Engineer: The target is glucosamine 6-phosphate N-acetyltransferase from Anaeramoeba flamelloides: MEIELKWIDTEEPLFEQVKTHRWINLLQPLGMPFDYIEGPNDRHPNSFHLVALRDDKVVGSCSLISVEGSDRAKFYQMSVKKEFRGKGIGKKILLEVISTLKEKKKIKTKNKLFEKKINVLFCNGIQFAIRFYERLNFKKVGEMFVQGGYEHYKMEYDLNL

The starting binder is a nanobody: QVQLVESGGGLVQAGGSLRLSCAASGRTSSILVIGWFRQAPGKEREIVGAINLDDNGTYYADSVRGRVTISRDYAQNTVYLQMNSLKPEDTAVYYCAAGKDNSWYLIREPKNYDYWGQGTQVTVSS

A model of the two together, with the target as the first chain:
Amino acid sequence: MEIELKWIDTEEPLFEQVKTHRWINLLQPLGMPFDYIEGPNDRHPNSFHLVALRDDKVVGSCSLISVEGSDRAKFYQMSVKKEFRGKGIGKKILLEVISTLKEKKKIKTKNKLFEKKINVLFCNGIQFAIRFYERLNFKKVGEMFVQGGYEHYKMEYDLNL
Amino acid sequence: QVQLVESGGGLVQAGGSLRLSCAASGRTSSILVIGWFRQAPGKEREIVGAINLDDNGTYYADSVRGRVTISRDYAQNTVYLQMNSLKPEDTAVYYCAAGKDNSWYLIREPKNYDYWGQGTQVTVSS
């Protein structure tokens, strides 16, 4: 299975496929409102979107925002198309994010460039995905909290280890 | 308990600017979102904007987009609402509020917020 990983910004046409992908494969199954397909962070100057493509179709995605005023980055809206789950695509996506940040590679899209040093990568991990993040060496930080009716933990990866 | 104190309201001419402050104190460790709301006479309380405290992401209502900016001072535990190009329809009592759930679709709803300031009056003269 040949999967291409590509960084995009919201001004690229492929971002419309990312929104449809988020709805079908992540948000609708969780009972989230349709408005959640695009949130305030998506168009932030410090945000970038990594897509996994097969035959020019989005089969997975993950979004990244550099937190203003810090050395931290948050990833969010991580999902893989249902038919492609269990094939390591989610792992490939997150390992690419980790590799890019750890090796201090530039993130370049059609309209944006990111070069900032990041020391910590984190997400708000929904309870049923915690083991997936732990297998990728993320660690739970702090107490459980509820977002949108689901239990979460903050999950952190130290990019300097 | 969390206490929120707004300041910075007042009378300003149309086209002018004001900066509102929301100082938070008490047990703030569980707070994930600060929202700014306003209530004009005879109207319901409405969202102006909000800041997500875990990623500093901001949301602005369409009625104020491009004219307001929310920022924070980490050392003083204070959130600011900078309002520019003020119009008479911006006249309202402005409230800051603190909530425990920063889910994007919930931040517009007053019921999502557990703690409220007493409000500060903003009056924009024509």

Where does it sit?

Analyst: Numbering each chain sequentially, its CDR2 lies against target P40, N41, E68, K74 and N124. CDR3 covers the target's M32 to P40 stretch, plus Q147 and G148. All structures and binding effects here are computed by prediction, not measured. The reference is the best design so far, initially this one.

Engineer: Take Y to A at position 59 with S to G at position 103. Y59 rests on target P40, and S103 hydrogen-bonds to the target's G148 backbone. Where does this design stand?

Analyst: Far behind the reference in predicted binding, with no reliable pose. Both mutations strip away contacting atoms, and either could be responsible.

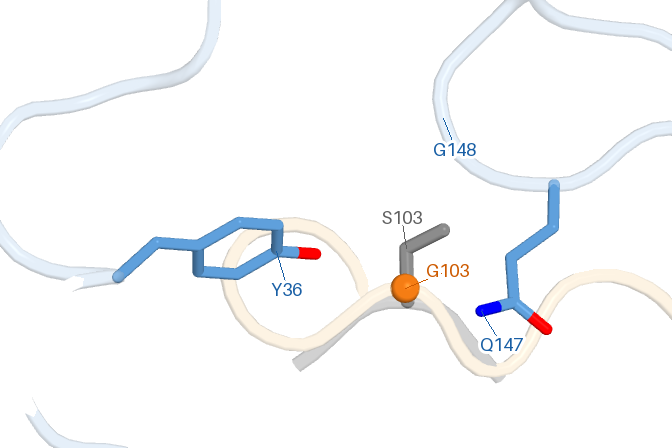
S to G at position 103 near target Y36, Q147 and G148, with the old side chain gray, the new orange and target residues blue. Throughout, dashed lines are the polar contacts of just the one model drawn; a bond that most other predictions lack is treated as absent in the text.

Engineer: Next, D to M at position 54 and W to L at position 104. D54 salt-bridges target K74 and hydrogen-bonds to N124; W104 lies against target D35, Y36 and P40. Is binding lower or higher?

Analyst: Predicted to be much lower, without a trustworthy placement. Methionine cannot form a salt bridge, and leucine offers less surface than tryptophan, so both may cost something.

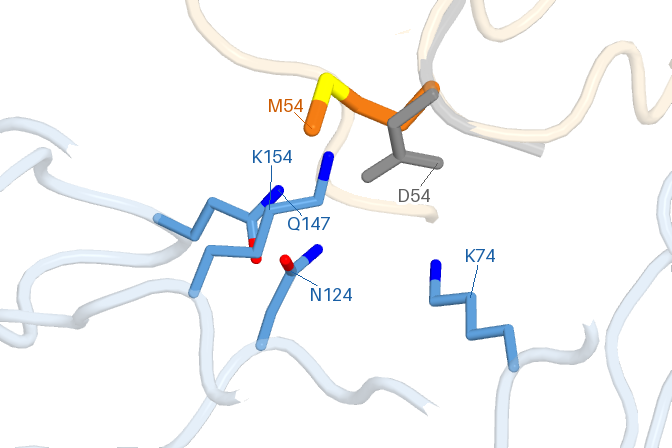
D to M at position 54, overlaid on the reference pose, near target K74, N124, Q147 and K154.

Engineer: What do L to I at position 32 and S to T at position 103 do to the complex? CDR1's L32 grazes target F145, and S103 bonds to target G148.

Analyst: Nothing notable to its predicted strength, so the reference stays. T103 keeps the bond and adds packing on target Y36 and G148, I32 brushes target Q147, and binder R108 pairs with target D35. The extra contacts bring no evident gain.

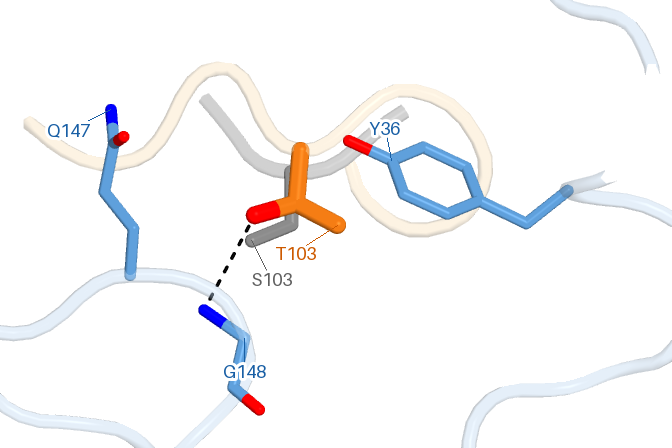
S to T at position 103 near target Y36, Q147 and G148.

Engineer: Now D to E at position 54 and D to G at position 101. D54 holds target K74 and N124; D101 touches target Q147 and bonds to G148's backbone. How does this rank?

Analyst: Well behind the reference computationally, and its position is uncertain. Glutamate keeps the charge but may overreach, while glycine gives up a side chain and may loosen CDR3.

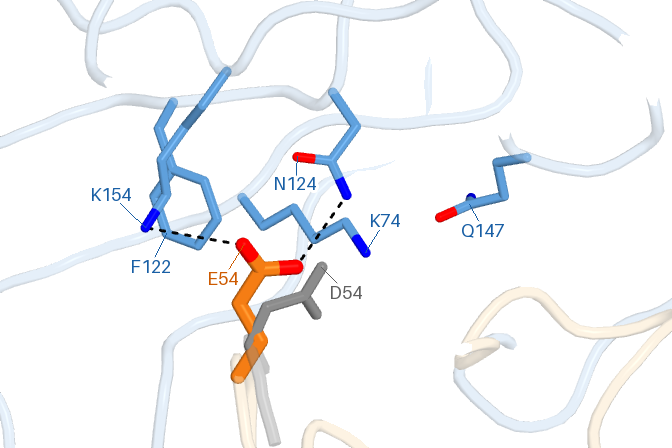
D to E at position 54 near target K74, F122, N124, Q147 and K154.

Engineer: Do Y to L at position 59 and D to F at position 101, which contact target P40 and Q147/G148 respectively, lower or raise binding?

Analyst: They sharply lower predicted binding, leaving no dependable pose. Leucine lacks the flat ring that suits packing on proline, but I cannot separate that from the phenylalanine's effect.

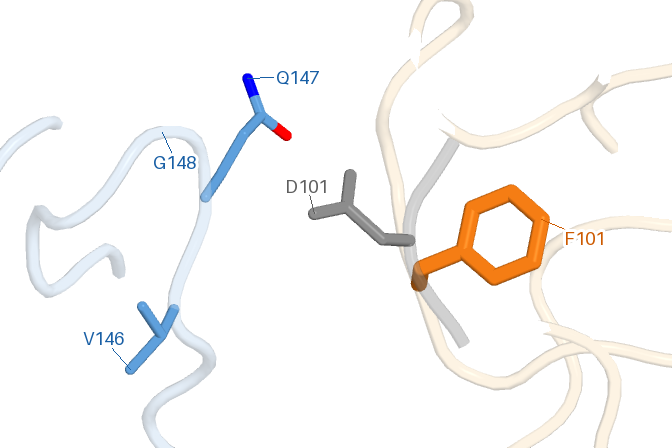
D to F at position 101 near target V146, Q147 and G148.

Engineer: Consider D to L at position 54, the partner of target K74 and N124, with Y to F at position 59, over target P40. What happens to the complex?

Analyst: It is predicted to weaken greatly, with no convincing arrangement. Phenylalanine preserves the ring, so I suspect the lost carboxylate at 54, though tyrosine's hydroxyl could matter too.

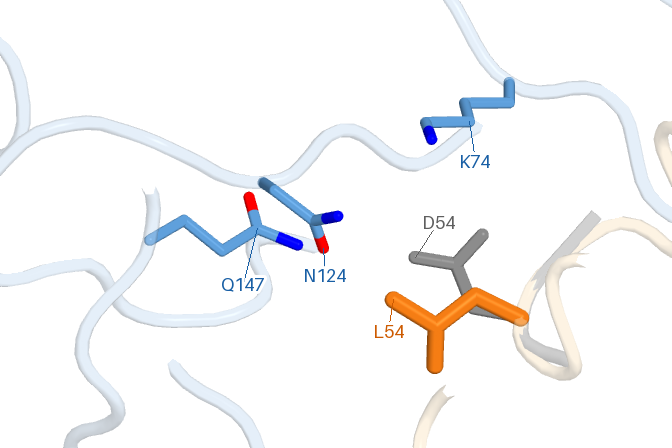
D to L at position 54, overlaid on the reference pose, near target K74, N124 and Q147.

Engineer: Where do N to Y at position 56 and K to W at position 100 leave us? N56 bonds to the target's E68 backbone; K100 hardly reaches target V146.

Analyst: Behind the reference in the prediction. Y56 spreads over target H44, I65, V67 and E68, with hydrogen bonds to N41, N46, S66 and E68, while W100 meets target F145. However, binder D101 and S103 both release target G148, and binder D55 stops packing on K74. The bulky rings may shift the nanobody at the expense of existing contacts.

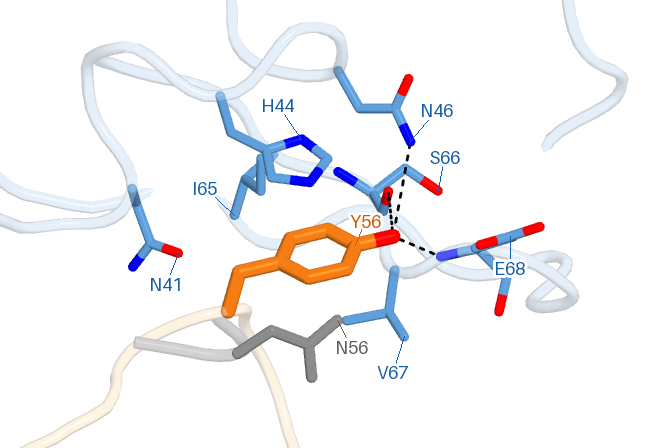
N to Y at position 56, with the old binder overlaid on the new pose, near target N41, H44, I65, V67 and E68.

Engineer: Then D to P at position 54 and Y to T at position 105. D54 engages target K74 and N124; Y105 covers target M32, P33 and Y36. Lower or higher binding?

Analyst: Far lower, as modelled, and no pose is credible. Proline removes the charge and constrains the backbone, while threonine is probably too small to cover that hydrophobic patch.

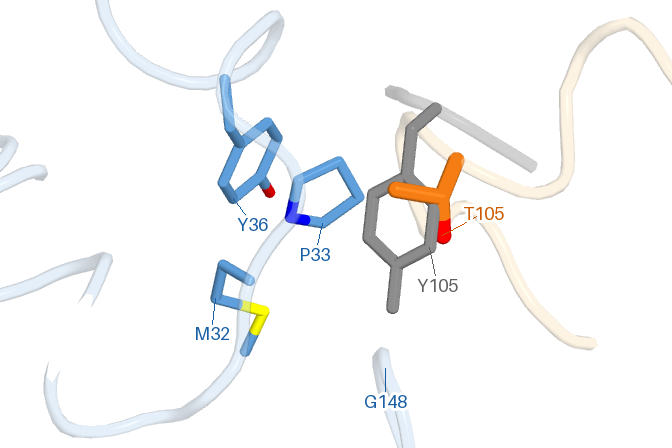
Y to T at position 105, overlaid on the reference pose, near target M32, P33, Y36 and G148.

Engineer: What about D to E at position 55 with S to D at position 103? D55 bonds to target N41 and salt-bridges K74; S103 bonds to target G148.

Analyst: They weaken the predicted complex severely, leaving its geometry unresolved. The longer acid may fit K74 poorly, or a charge at 103 may be costly to bury.

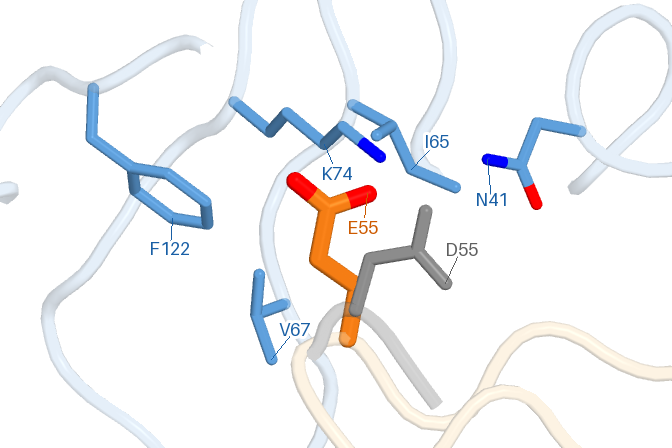
D to E at position 55, overlaid on the reference pose, near target N41, I65, V67, K74 and F122.

Engineer: How do G to A at position 57 and S to Y at position 103 compare? G57 skims target N41, and S103 has its bond to target G148.

Analyst: The computation puts them behind the reference. A57 still only skims N41. Y103 contacts target M32, Q147 and G148 and bonds to H152, but loses the backbone bond. The ring may be too large for this spot.

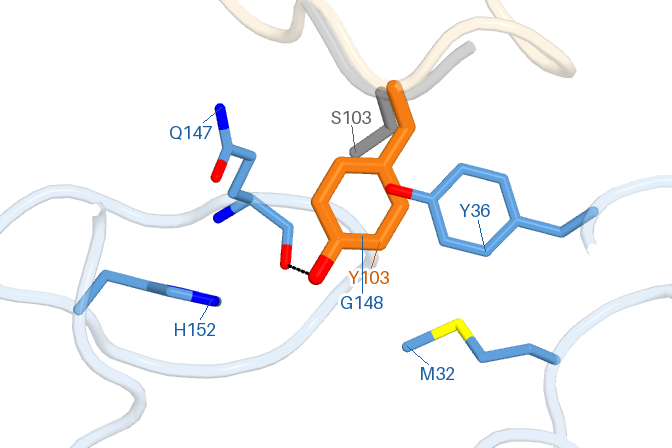
S to Y at position 103 near target M32, Y36, Q147, G148 and H152.

Engineer: Take D to M at position 55 and T to M at position 58. D55 holds target N41 and K74; T58 only brushes target P40. Does binding fall or rise?

Analyst: It is expected to fall steeply, with no reliable docking. Losing the acid beside K74 is a plausible cause, though added bulk at 58 may contribute.

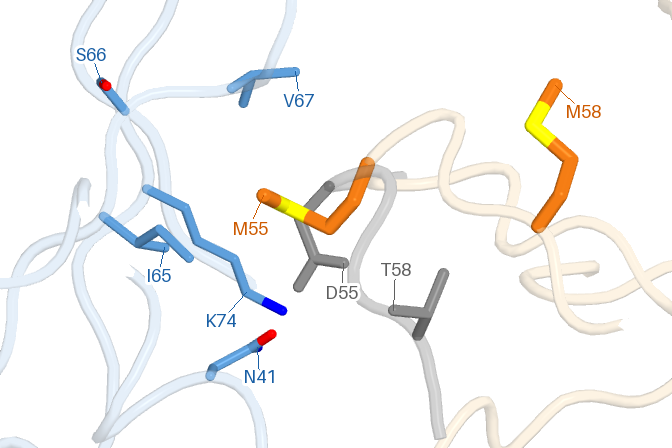
D to M at position 55 and T to M at position 58 near target N41, I65, V67 and K74.

Engineer: What do D to W at position 101 and N to D at position 102 do? D101 contacts target Q147 and G148, and N102 hydrogen-bonds to Q147.

Analyst: They strengthen the predicted complex, making this the reference. W101 lies on Q147, while D102 salt-bridges target K74 and bonds to N124 and Q147. Binder D54 trades K74 for target K154 and packs on F122, and binder S103 switches from G148 to Q147. Giving K154 an acidic partner while K74 stays paired may explain the gain, though neither mutation is tested alone.

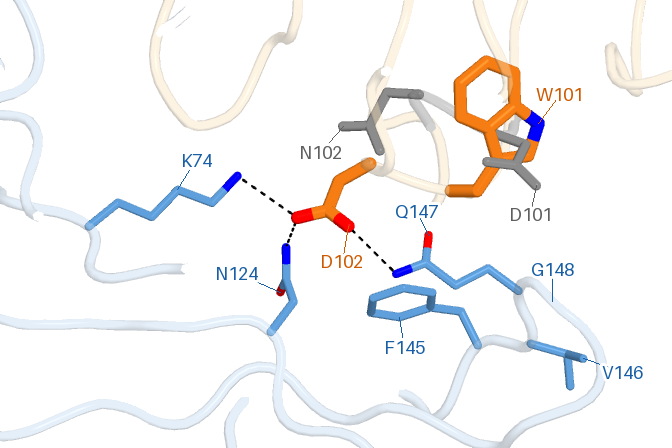
D to W at position 101 and N to D at position 102 near target K74, N124, F145, Q147 and G148.

Engineer: From there, S to A at position 103 and I to V at position 107. S103 now bonds to target Q147; I107 has no consistent contact. Where does this stand?

Analyst: Ahead in predicted binding, so both carry forward. A103 nestles against target Y36 and bonds to Q147 through its backbone, so the hydroxyl seems dispensable here. Binder D102 gains packing on target F145 but loses a hydrogen bond to Q147. V107 makes no lasting contact, leaving its contribution unclear.

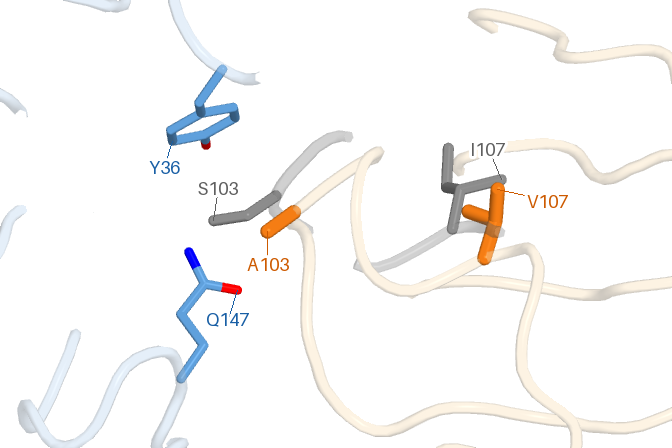
S to A at position 103 and I to V at position 107, with target Y36 and Q147.

Engineer: Next, D to G at position 55, which holds target N41 and K74, and Y to F at position 105, which rests on target P33 and Y36. Lower or higher?

Analyst: Much lower predicted binding. G55 only grazes target N41, H44 and I65, and F105 scarcely reaches P33. Binder A103 leaves target Y36 and D102 leaves F145. New hydrogen bonds elsewhere apparently cannot offset the missing salt bridge and packing.

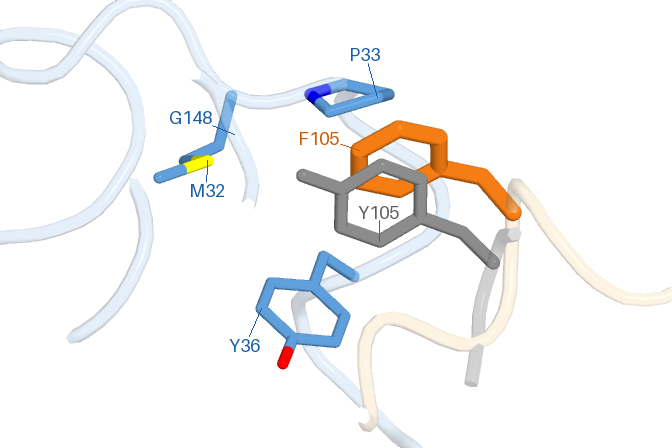
Y to F at position 105 near target M32, P33, Y36 and G148.

Engineer: What do L to I at position 32 and G to S at position 57 do to the complex? L32 now packs on target F145, and G57 lightly touches target N41.

Analyst: They strengthen it in the model and enter the reference. I32 keeps F145, and S57 settles against N41. Binder D55 adds packing on target I65, and A103 on Q147. Serine may fill a small polar gap, but the credit belongs to the pair.

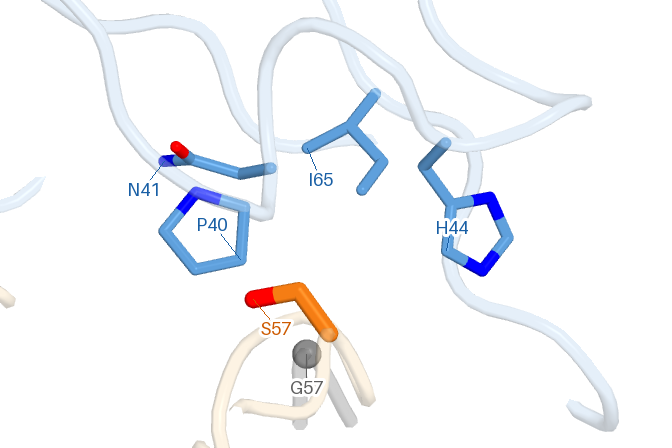
G to S at position 57 near target P40, N41, H44 and I65.

Engineer: Consider D to Q at position 54 and D to Y at position 102. D54 contacts target F122, N124 and K154; D102 contacts target K74, N124, F145 and Q147. How does this place?

Analyst: Far behind the reference in predicted binding, without a believable pose. Neutral side chains cannot keep the salt bridges to K154 and K74, which probably explains the drop.

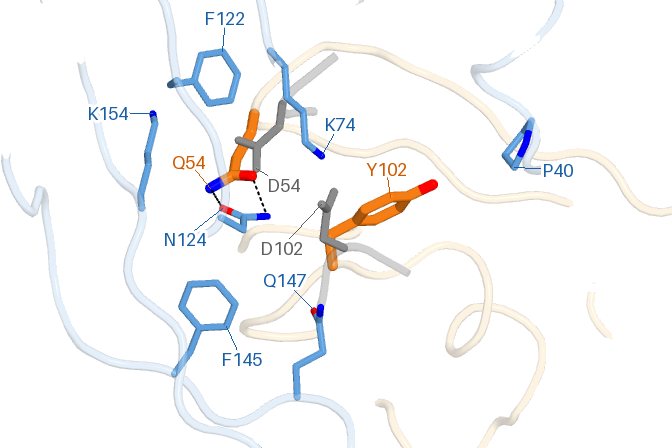
D to Q at position 54 and D to Y at position 102 near target K74, F122, N124, F145, Q147 and K154.

Engineer: Which design is best overall?

Analyst: The one carrying I32, S57, W101, D102, A103 and V107, predicted to bind far better than the start, with a confidently modelled interface: QVQLVESGGGLVQAGGSLRLSCAASGRTSSIIVIGWFRQAPGKEREIVGAINLDDNSTYYADSVRGRVTISRDYAQNTVYLQMNSLKPEDTAVYYCAAGKWDAWYLVREPKNYDYWGQGTQVTVSS

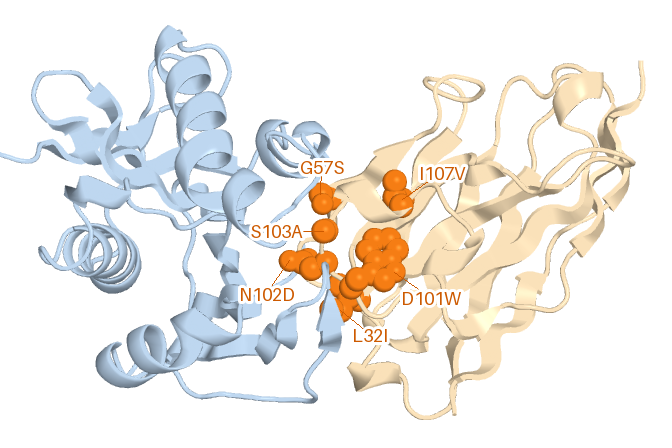
The final complex, with the target pale blue, the binder pale orange and the changed side chains as orange spheres.

Engineer: What does this target want from a binder?

Analyst: The predictions favor aspartates at binder positions 54, 55 and 102, facing target K74, K154 and N124. They favor aromatics alongside: binder Y59 and W104 on target P40, Y105 on M32, P33 and Y36, and W101 on Q147. Small residues suit the spots between, with binder A103 against target Y36 and S57 against N41. At the edges, binder I32 packs on target F145, N56 bonds to E68's backbone, and R27 and R108 pair with target E143 and D35.

The predictions disfavor neutralizing or lengthening those aspartates, trimming the rings at 59, 104 and 105, or putting bulky rings at 56 or 103. Because mutations come in pairs, these preferences are inferred from patterns across designs.